# Antibody Fv design against a Clostridium DUF3139 domain-containing protein

Target sequence: MKIFQKKYIFITIFILLAFNNIFLRYRIFSIGDQKEREQILSSTIWKLHKEGYDAKEIKNITVQYNALKGGLLPYEVLVVFSTNPSRAYLYSWVDVHKKGKEVERIGECASNF

Starting Fv, with each chain numbered sequentially: VH: DVQLQESGPGLVKPSQSLSLTCSVTGYYISYSYEWNWIRQFPGNKLEWMGYINYSGETAYNPSLKNRVSITRDTSKNQFFLKLNSVTAEDTARYYCTRGGSSHDYWGQGTLVTVSA VL: DIVMTQSQKFMSTSVGDRVSITCKASQNIGGFLAWYQQKPGQSPKLLIYSRSVRYTGVPDRFTGSGSGTDFTLTINNMKSEDLADYFCQQDHSPSRTFGAGTKLELK

Computed backbone of the complex, before any changes:
């Protein structure tokens, strides 16, 4: 009887499920909450419209989440403009309680795109 | 509300180093934004010198030929300017500012004279 | 470096006038332009950022316009408290440069 072969098949499936669970938890930790990502993205698009930009002037727009960032809101939006494609511009909430749901440009970094 | 205040010696001898402190109240320099040094020469010309951002990364004006360094102490909520090998041409009013897309908060500025 | 040119060093004006201050960039800077006001003995104050967005508390008689390389700050219905130096500044990173300034004076 090959009960020990069934044990190895079961152990292998368990290890794969455990690895998949760890991978999924890592992805959730790395990307954050979807509702928060949508909220800061929409607020940033509205801010860019107020700044007079249209879609063709924006090369790329990406939400970043850093669970290890100090401060109260770990979301940032990186915007790459057609006129300066080597730089990304960072937008984030003006207020930690999101009063007025306002974002502004808080800095810049090198673009990896 | 956010306030920035410059401090440091007002007179520096040529070839020495200029050191200034910016003390920030009403906002933590480690939260967000870029924390800048800008100087204004006699005749009103403005020159951006560099920043240290909320994550501790720095950027400098290339025209200062690596004479400039900017550091911070987040426990004191202060950031610092050091400018090496000064000459009379470095005589200016030095401002610290908070910036992102533009400089929305400025200190009073401190006059630094470089003279023998 | 991107050179910011304010061709008018001085402008004479009267209370109630419409005043236009120009700034030219040496290359296309998109909308990365700010305007500052500086009165004697004071620090510069942000007026306009991202070419046309008024900073909080700035009166609506101040307007910014332009794109690419040519930018204008317009003061409608000029008031005596508007007599100051005005600087443009580009933020087309990594370097940041200022115009030489334009001084508004009474006729």
């Amino acid at each position: 009887m090959k009960i020990f072969q069934k044990k190895y098949i079961f152990i292998t499936i368990f290890i794969l499920l455990a690895f998949n669970n760890i991978f999924l938890r890592y992805r959730i930790f790395s990307i954050g909450d979807q509702k928060e990502r949508e909220q800061i993205l929409s607020s940033t698009i509205w801010k860019l419209h107020k700044e007079g930009y249209d879609a063709k002037e924006i090369k790329n727009i990406t939400v970043q989440y850093n669970a290890l960032k100090g401060g109260l809101l770990p979301y940032e939006v990186l915007v790459v403009f057609s006129t300066n494609p080597s730089r990304a511009y960072l937008y984030s909430w003006v207020d930690v309680h999101k009063k007025g749901k306002e974002v502004e440009r808080i800095g810049e970094c090198a673009s990896n795109f | 509300d956010v306030q920035l205040q410059e401090s440091g010696p007002g007179l520096v001898k040529p070839s020495q180093s200029l050191s200034l402190t910016c003390s920030v109240t009403g906002y933590y320099i480690s939260y967000s934004y870029e924390w800048n040094w800008i100087r204004q020469f006699p005749g009103n010309k403005l020159e951006w010198m560099g920043y240290i951002n909320y994550s501790g990364e720095t950027a400098y004006n290339p025209s200062l030929k690596n004479r400039v360094s900017i550091t911070r102490d987040t426990s004191k909520n202060q950031f610092f300017l050091k400018l090496n090998s000064v000459t009379a041409e470095d005589t200016a009013r030095y401002y610290c500012t908070r910036g992102g897309s533009s400089h929305d908060y400025w200190g009073q500025g401190t006059l630094v004279t470089v003279s023998a | 470096d991107i050179v910011m040119t304010q061709s008018q060093k001085f402008m004479s004006t009267s209370v109630g006038d419409r005043v236009s201050i120009t700034c030219k960039a040496s290359q296309n800077i998109g909308g990365f332009l700010a305007w500052y006001q500086q009165k004697p003995g004071q620090s510069p104050k942000l007026l306009i950022y991202s070419r046309s967005v008024r900073y909080t508390g700035v009166p609506d008689r101040f307007t910014g316009s332009g794109s690419g390389t040519d930018f204008t700050l317009t003061i409608n219905n000029m008031k005596s408290e508007d007599l100051a130096d005005y600087f443009c500044q580009q933020d087309h990173s990594p370097s940041r440069t200022f115009g030489a300034g334009t001084k508004l004076e009474l006729k």

All structures and effects on binding here are a model's predictions, not measurements.

## Light-chain loops and heavy CDR-H1

Step 1 is light Asp91Val, in CDR-L3, where the aspartate only grazes target Tyr89 and Arg105. What the edit does, basically, is leave predicted binding as it was. Valine packs against target Arg105 and hydrogen-bonds to it through its own backbone, perhaps just offsetting the lost charge attraction.

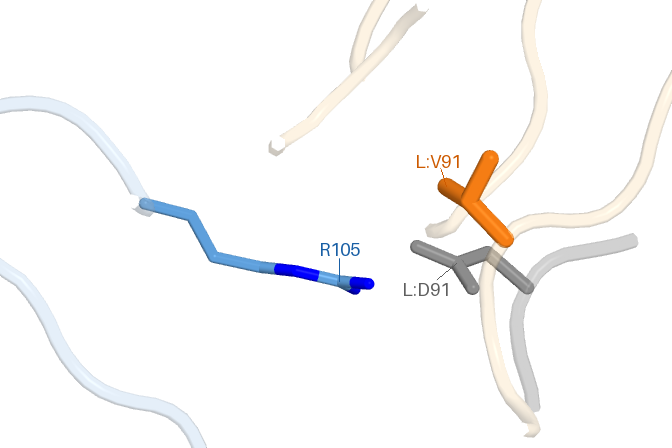
Light Asp91Val beside target Arg105, with the old side chain gray, the new one orange and the target blue. Each close-up shows one of several predicted models, with close polar atoms joined by dashes; the discussion ignores those that don't recur across predictions.

Step 2 combines heavy Tyr33Lys, light Ser50Arg and light Asp91Ile. Heavy Tyr33 hydrogen-bonds to target Glu104 and covers Ile106, light Ser50 hydrogen-bonds to target Glu51, and light Asp91 makes little contact. Computed against the running best, the outcome is strongly negative for binding. No reliable pose emerges, so the cause is unclear, though both new positive charges replace residues already paired with target glutamates.

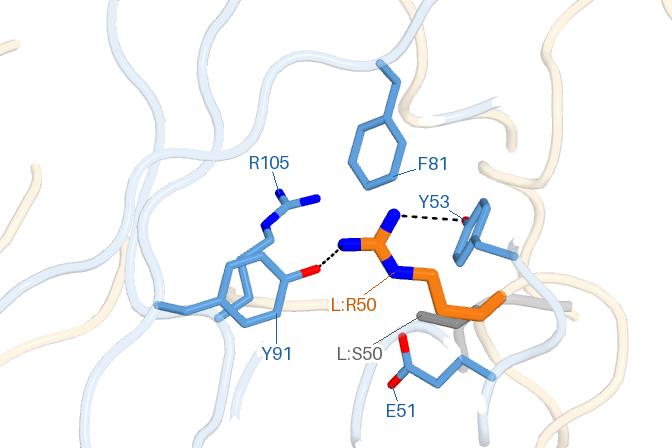
Light Ser50Arg near target Glu51, Tyr53 and Arg105.

Step 3 makes heavy Ser32Arg, heavy Tyr33Asn and light Gly30Asn. Both heavy residues rest on target Ile106, with the tyrosine also bonding to Glu104, while the glycine brushes target Thr83. If these edits are introduced, binding is predicted to weaken. The arginine reaches target Leu73 and Ser92 to Val94, and light Asn30 bonds to target Tyr53 and Thr83. Heavy Asn33 hardly reaches the tyrosine's partners, a loss that may outweigh those additions.

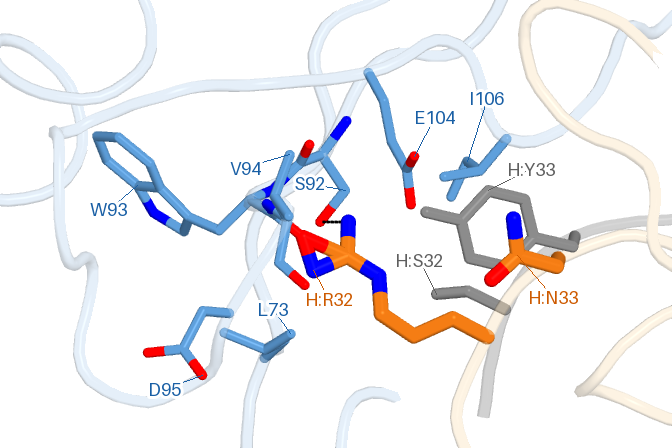
Heavy Ser32Arg and Tyr33Asn with target Leu73, Val94, Glu104 and Ile106.

## CDR-H3 and the surrounding loops

Step 4 brings heavy Gly100Thr, light Asn28Leu and light Tyr49Ser. The glycine skims target Arg105 to Gly107, the asparagine skims target Thr83, and the framework tyrosine hydrogen-bonds to target Lys47. What the trio does is sharply reduce predicted binding. The model finds no convincing pose; crowding at the glycine and loss of the tyrosine's reach are both possible causes.

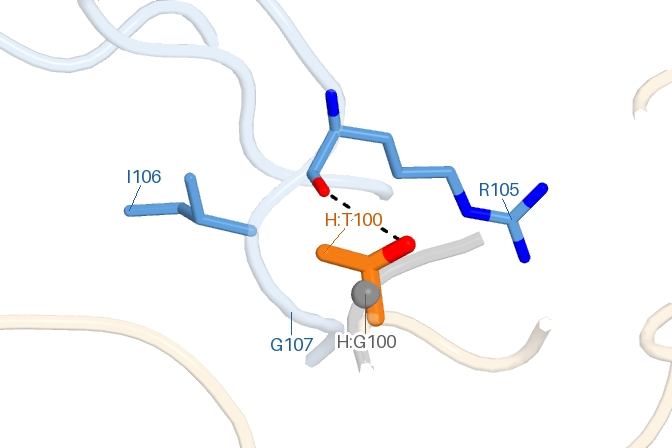
Heavy Gly100Thr beside target Arg105, Ile106 and Gly107.

Step 5 is heavy Ser101Thr, at a serine in faint contact with target Arg105. Computed against the running best, the outcome is positive for binding, and the edit is carried forward. Threonine hydrogen-bonds to target Arg105 and packs against it, Tyr89, Gly107 and Glu108, while heavy Gly100 gains a backbone-to-backbone bond with target Gly107. The extra methyl group probably fills a small gap and settles the loop.

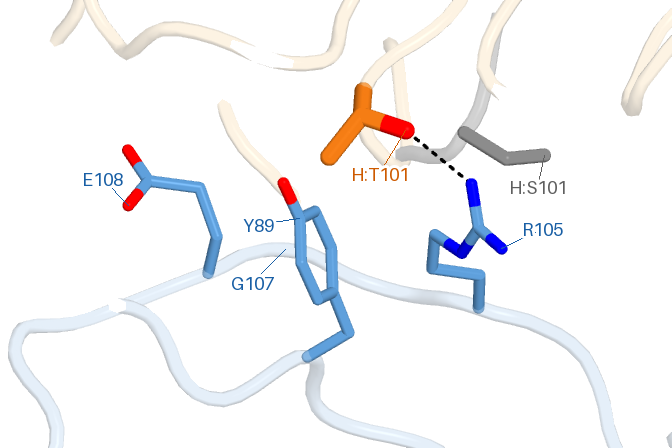
Heavy Ser101Thr among target Tyr89, Arg105, Gly107 and Glu108.

Step 6 is heavy His103Ser, at a CDR-H3 position with no lasting target contact. If it is introduced, binding is expected to stay about the same. Serine makes no stable contact either, which likely explains the tolerance, although the backbone bond from heavy Gly100 drops out.

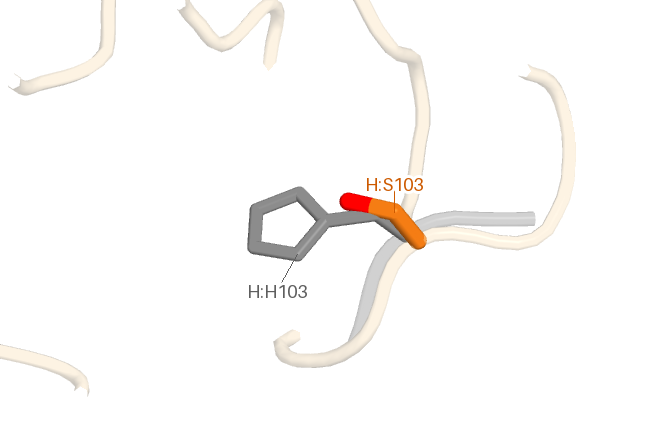
Heavy His103Ser, with no target residue near enough to draw.

Step 7 joins heavy Thr101Ser, heavy Asp104Ser and light Phe32Pro. The threonine holds its new contacts, the aspartate lies near the like-charged target Glu104, and the phenylalanine covers target Phe81, Tyr89 and Arg105. What these edits do, basically, is leave modelled binding where it was. Packing shrinks at heavy 101 and light 32, but the charge repulsion disappears and salt bridges form from light Arg51 to target Glu57 and light Asp91 to target Arg87. Gains and losses may cancel.

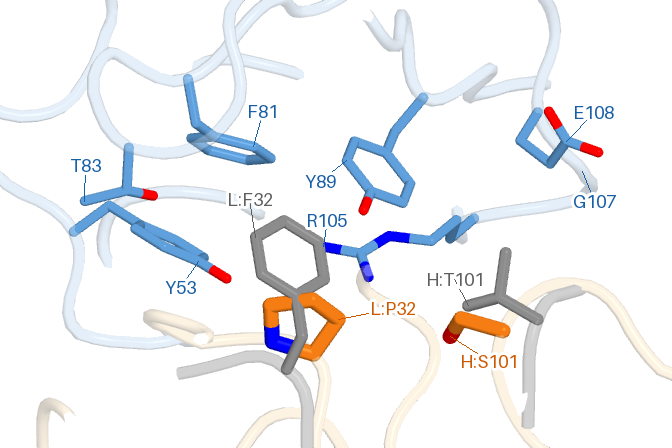
Heavy Thr101Ser and light Phe32Pro with target Phe81, Tyr89 and Arg105.

## Contacts around target Glu76 and Phe81

Step 8 makes heavy Ser32Asp, heavy Tyr54Phe and light Phe32Tyr. The serine touches target Ile106, heavy Tyr54 hydrogen-bonds to target Glu76, and light Phe32 lies on target Phe81, Tyr89 and Arg105. Against the running best, the computed outcome is negative for binding. The aspartate bridges to target Lys69 but sits near Glu76, which also loses its bond to the heavy tyrosine's hydroxyl. Light Tyr32 trades packing on target Tyr89 for contacts with Tyr53 and Tyr91. Poorer pairing around target Glu76 is one plausible cause.

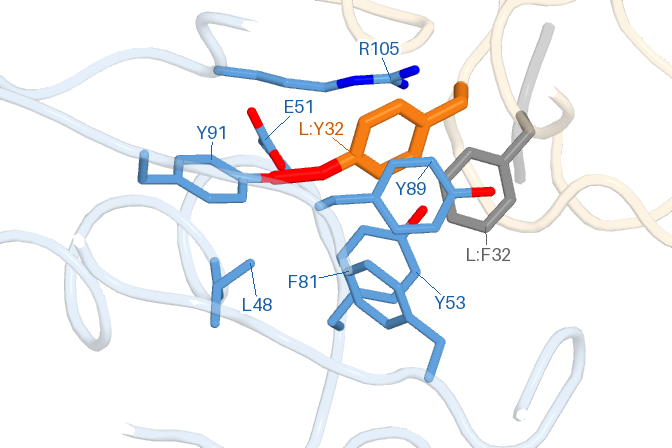
Light Phe32Tyr among target Tyr53, Phe81, Tyr89 and Tyr91.

Step 9 combines heavy His103Ser, light Phe32Leu and light His92Asn. Heavy His103 is free of the target, the phenylalanine sits as before, and light His92 hydrogen-bonds to target Thr83, Asn84 and Tyr89. If these edits are introduced, binding is predicted to improve, so all three are carried forward. Leucine keeps the packing on target Phe81 and Tyr89, asparagine keeps the backbone bonds to target Asn84 and Tyr89, and light Ser50 regains its bond to target Glu51. Since heavy His103Ser was neutral alone, the smaller light-chain residues may fit better, but their roles cannot be separated.

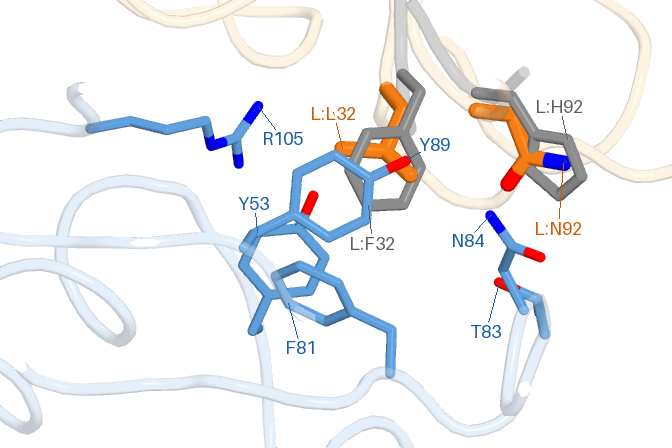
Light His92Asn and Phe32Leu with target Phe81, Thr83, Asn84 and Tyr89.

## Target Glu104 to Glu108 and the CDR2 loops

Step 10 brings heavy Glu34Phe, light Asp91Glu and light Arg96Lys. Heavy Glu34 touches target Gly107 and hydrogen-bonds to the Glu108 backbone, despite the like charge. Light Asp91 now forms a salt bridge with target Arg105, and light Arg96 forms one with target Glu108. What the set does is reduce predicted binding. Light Glu91 preserves its bridge, but the lysine falls short and the phenylalanine only packs. Losing two polar links to target Glu108 probably matters.

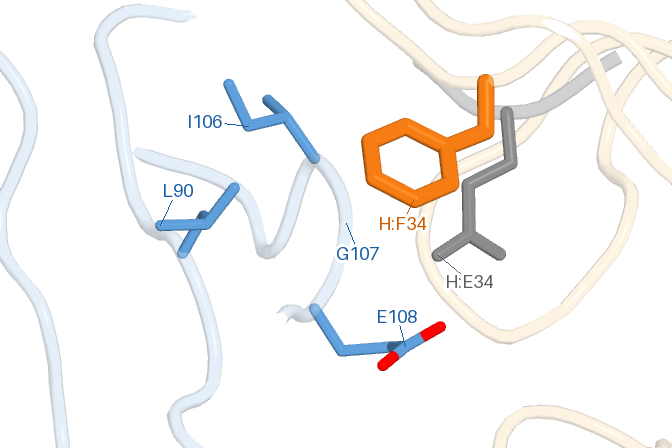
Heavy Glu34Phe with target Leu90, Gly107 and Glu108.

Step 11 makes heavy Tyr33Phe, heavy Tyr51His and light Arg51Gly. The tyrosines hydrogen-bond to target Glu104 and Glu108 respectively, and the arginine bonds to the backbone of target Glu51 and Gly52. Computed against the running best, the outcome is negative for binding. Phenylalanine still packs but lacks the hydroxyl, while the histidine and glycine lose contact. Any of these missing bonds could contribute.

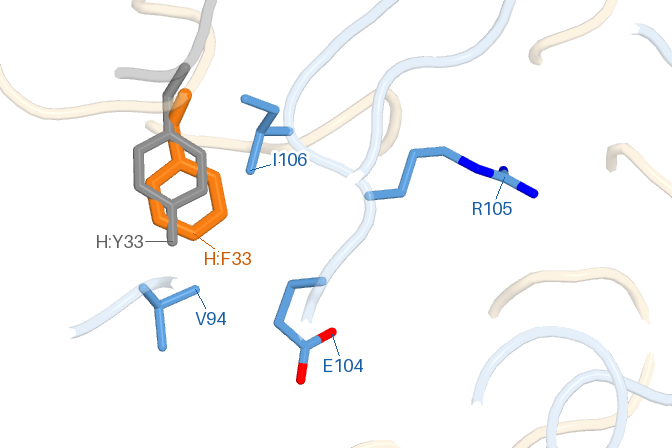
Heavy Tyr33Phe with target Val94, Glu104 and Ile106.

Step 12 is heavy Glu34Phe alone, replacing the glutamate that bonds to the backbone of target Glu108. If it is introduced, binding is expected to weaken. The ring packs on target Gly107 and Glu108 but cannot make that bond. Heavy Tyr51 also loses its bond to target Glu108, and heavy Tyr54 loses packing. The glutamate apparently supports a network worth more than its charge repulsion costs.

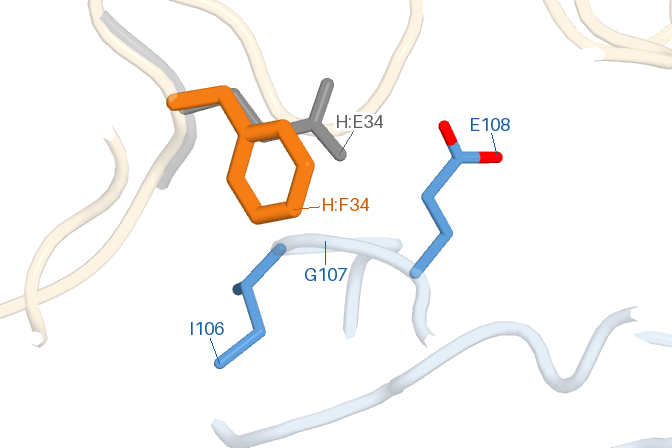
Heavy Glu34Phe beside target Ile106, Gly107 and Glu108.

Step 13 joins heavy Tyr51His, light Arg51Tyr and light Ser52Tyr. The heavy tyrosine bonds to target Glu108, the arginine bonds to the backbone of target Glu51 and Gly52, and the serine grazes target Glu51. What this combination does is greatly reduce predicted binding. With no dependable pose, lost hydrogen bonds and crowding by two adjacent rings remain guesses.

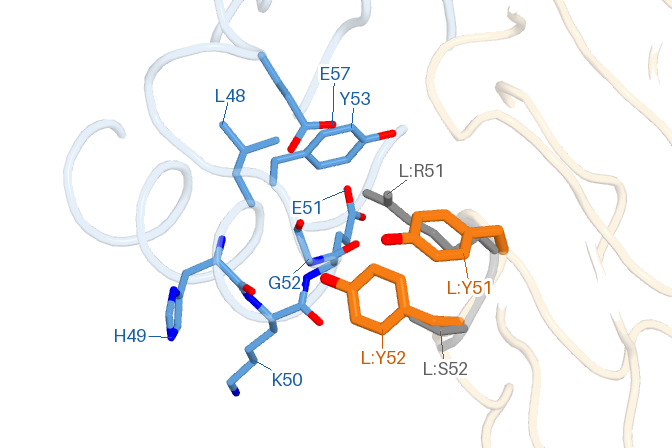
Light Arg51Tyr and Ser52Tyr, laid onto the earlier design's pose, near target Glu51, Gly52 and Glu57.

Step 14 is heavy Ser55Tyr, at a CDR-H2 serine that stays clear of the target. Against the running best, the computed outcome is flat for binding. The ring only brushes target Lys69 and Glu76, presumably too lightly to count.

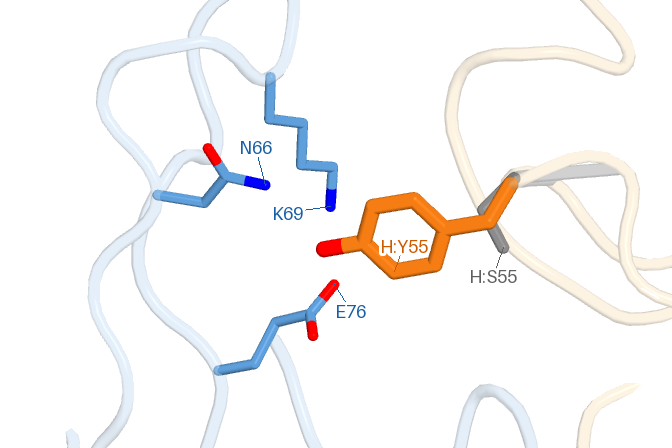
Heavy Ser55Tyr near target Asn66, Lys69 and Glu76.

Step 15 combines heavy Glu34Ser, heavy Tyr51Gln and light Arg51Lys. Both heavy residues hydrogen-bond to target Glu108, and the arginine holds the backbone of target Glu51 and Gly52. If these edits are introduced, binding is predicted to weaken. Serine and glutamine hardly reach the target, and lysine makes no stable contact. Polarity or charge alone seems insufficient without the original length and geometry.

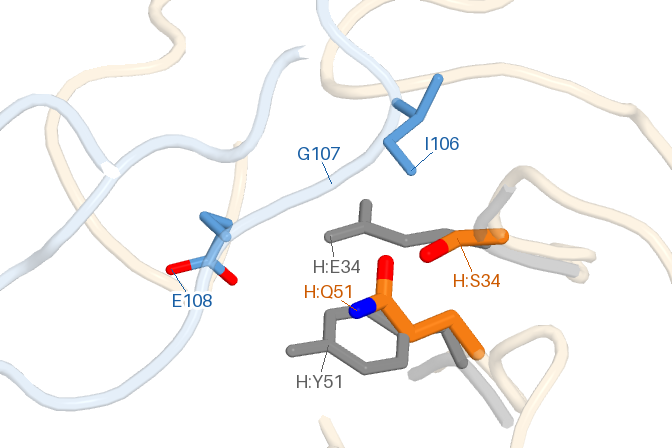
Heavy Glu34Ser and Tyr51Gln with target Ile106, Gly107 and Glu108.

Step 16 is light Val53Thr, at a CDR-L2 valine resting on target Glu51. What it does, basically, is leave predicted binding unchanged. Threonine only skims target Lys50 and Glu51, and light Arg51 loses its bond to target Glu51, while light Ser50 gains one to target Arg105. The exchange appears roughly even.

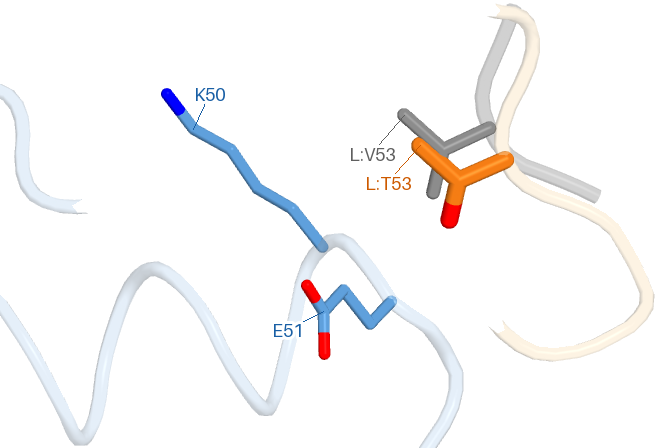
Light Val53Thr beside target Lys50 and Glu51.

Step 17 makes heavy Tyr33Leu, Glu34Tyr and Thr101Ser, whose original side chains hydrogen-bond to target Glu104, Glu108 and Arg105 respectively. Computed against the running best, the outcome is strongly negative for binding. No credible pose remains, perhaps because three contacts along one strand are disturbed together.

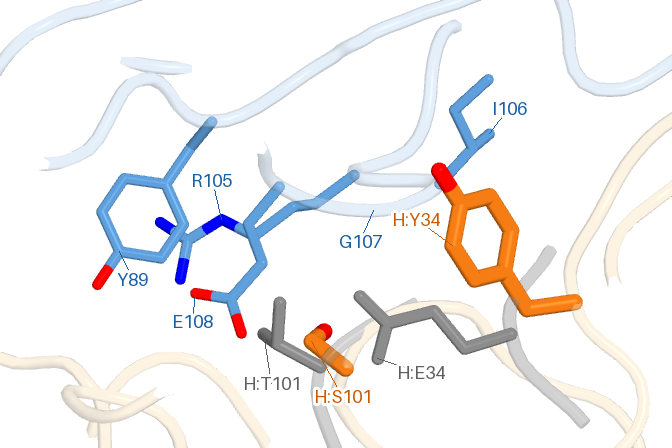
Heavy Glu34Tyr and Thr101Ser with target Tyr89 and Arg105 to Glu108.

## What the target wants from a binder

The best design overall comes from step 9 and carries heavy Ser101Thr, heavy His103Ser, light Phe32Leu and light His92Asn. Its predicted binding is far better than the start's, with moderate confidence in the interface.

Final sequence: VH: DVQLQESGPGLVKPSQSLSLTCSVTGYYISYSYEWNWIRQFPGNKLEWMGYINYSGETAYNPSLKNRVSITRDTSKNQFFLKLNSVTAEDTARYYCTRGGTSSDYWGQGTLVTVSA VL: DIVMTQSQKFMSTSVGDRVSITCKASQNIGGLLAWYQQKPGQSPKLLIYSRSVRYTGVPDRFTGSGSGTDFTLTINNMKSEDLADYFCQQDNSPSRTFGAGTKLELK

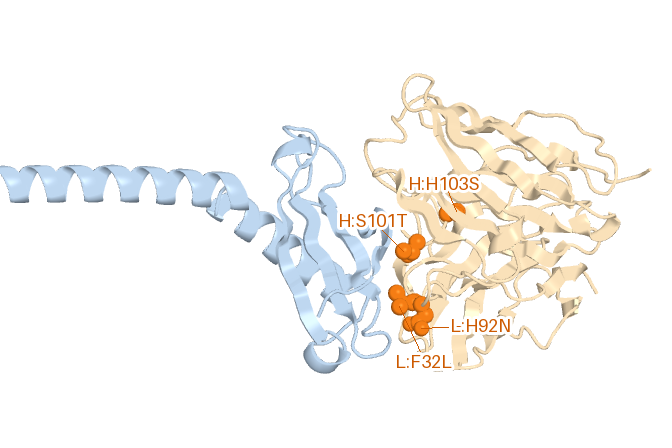
The final complex, with the target pale blue, the binder pale orange and side chains changed from the start as orange spheres.

The predictions favor a close grip on the target strand from Glu104 to Glu108. That means tyrosines at heavy 33 and 51 for the two glutamates, glutamate at heavy 34 for the backbone, glycine at heavy 100, and a compact, branched threonine at heavy 101. Light Asp91 and Arg96 supply salt bridges to target Arg105 and Glu108.

Elsewhere, they favor hydrogen-bonding heavy Tyr54 at target Glu76, hydrophobic light Leu32 on target Phe81 and Tyr89, and polar light Asn92 at target Asn84. Light Tyr49, Ser50 and Arg51 bond to the target from Lys47 to Gly52. Evidence for most positions comes from combined edits, with heavy 34 and 101 the clearest individual cases.

The predictions argue against trading established hydrogen bonds for bulk, assuming lysine can replace arginine, or swapping out heavy Glu34 merely because it faces a like charge. The substitutions tried at heavy 55 and 103 and light 53 make little predicted difference on their own.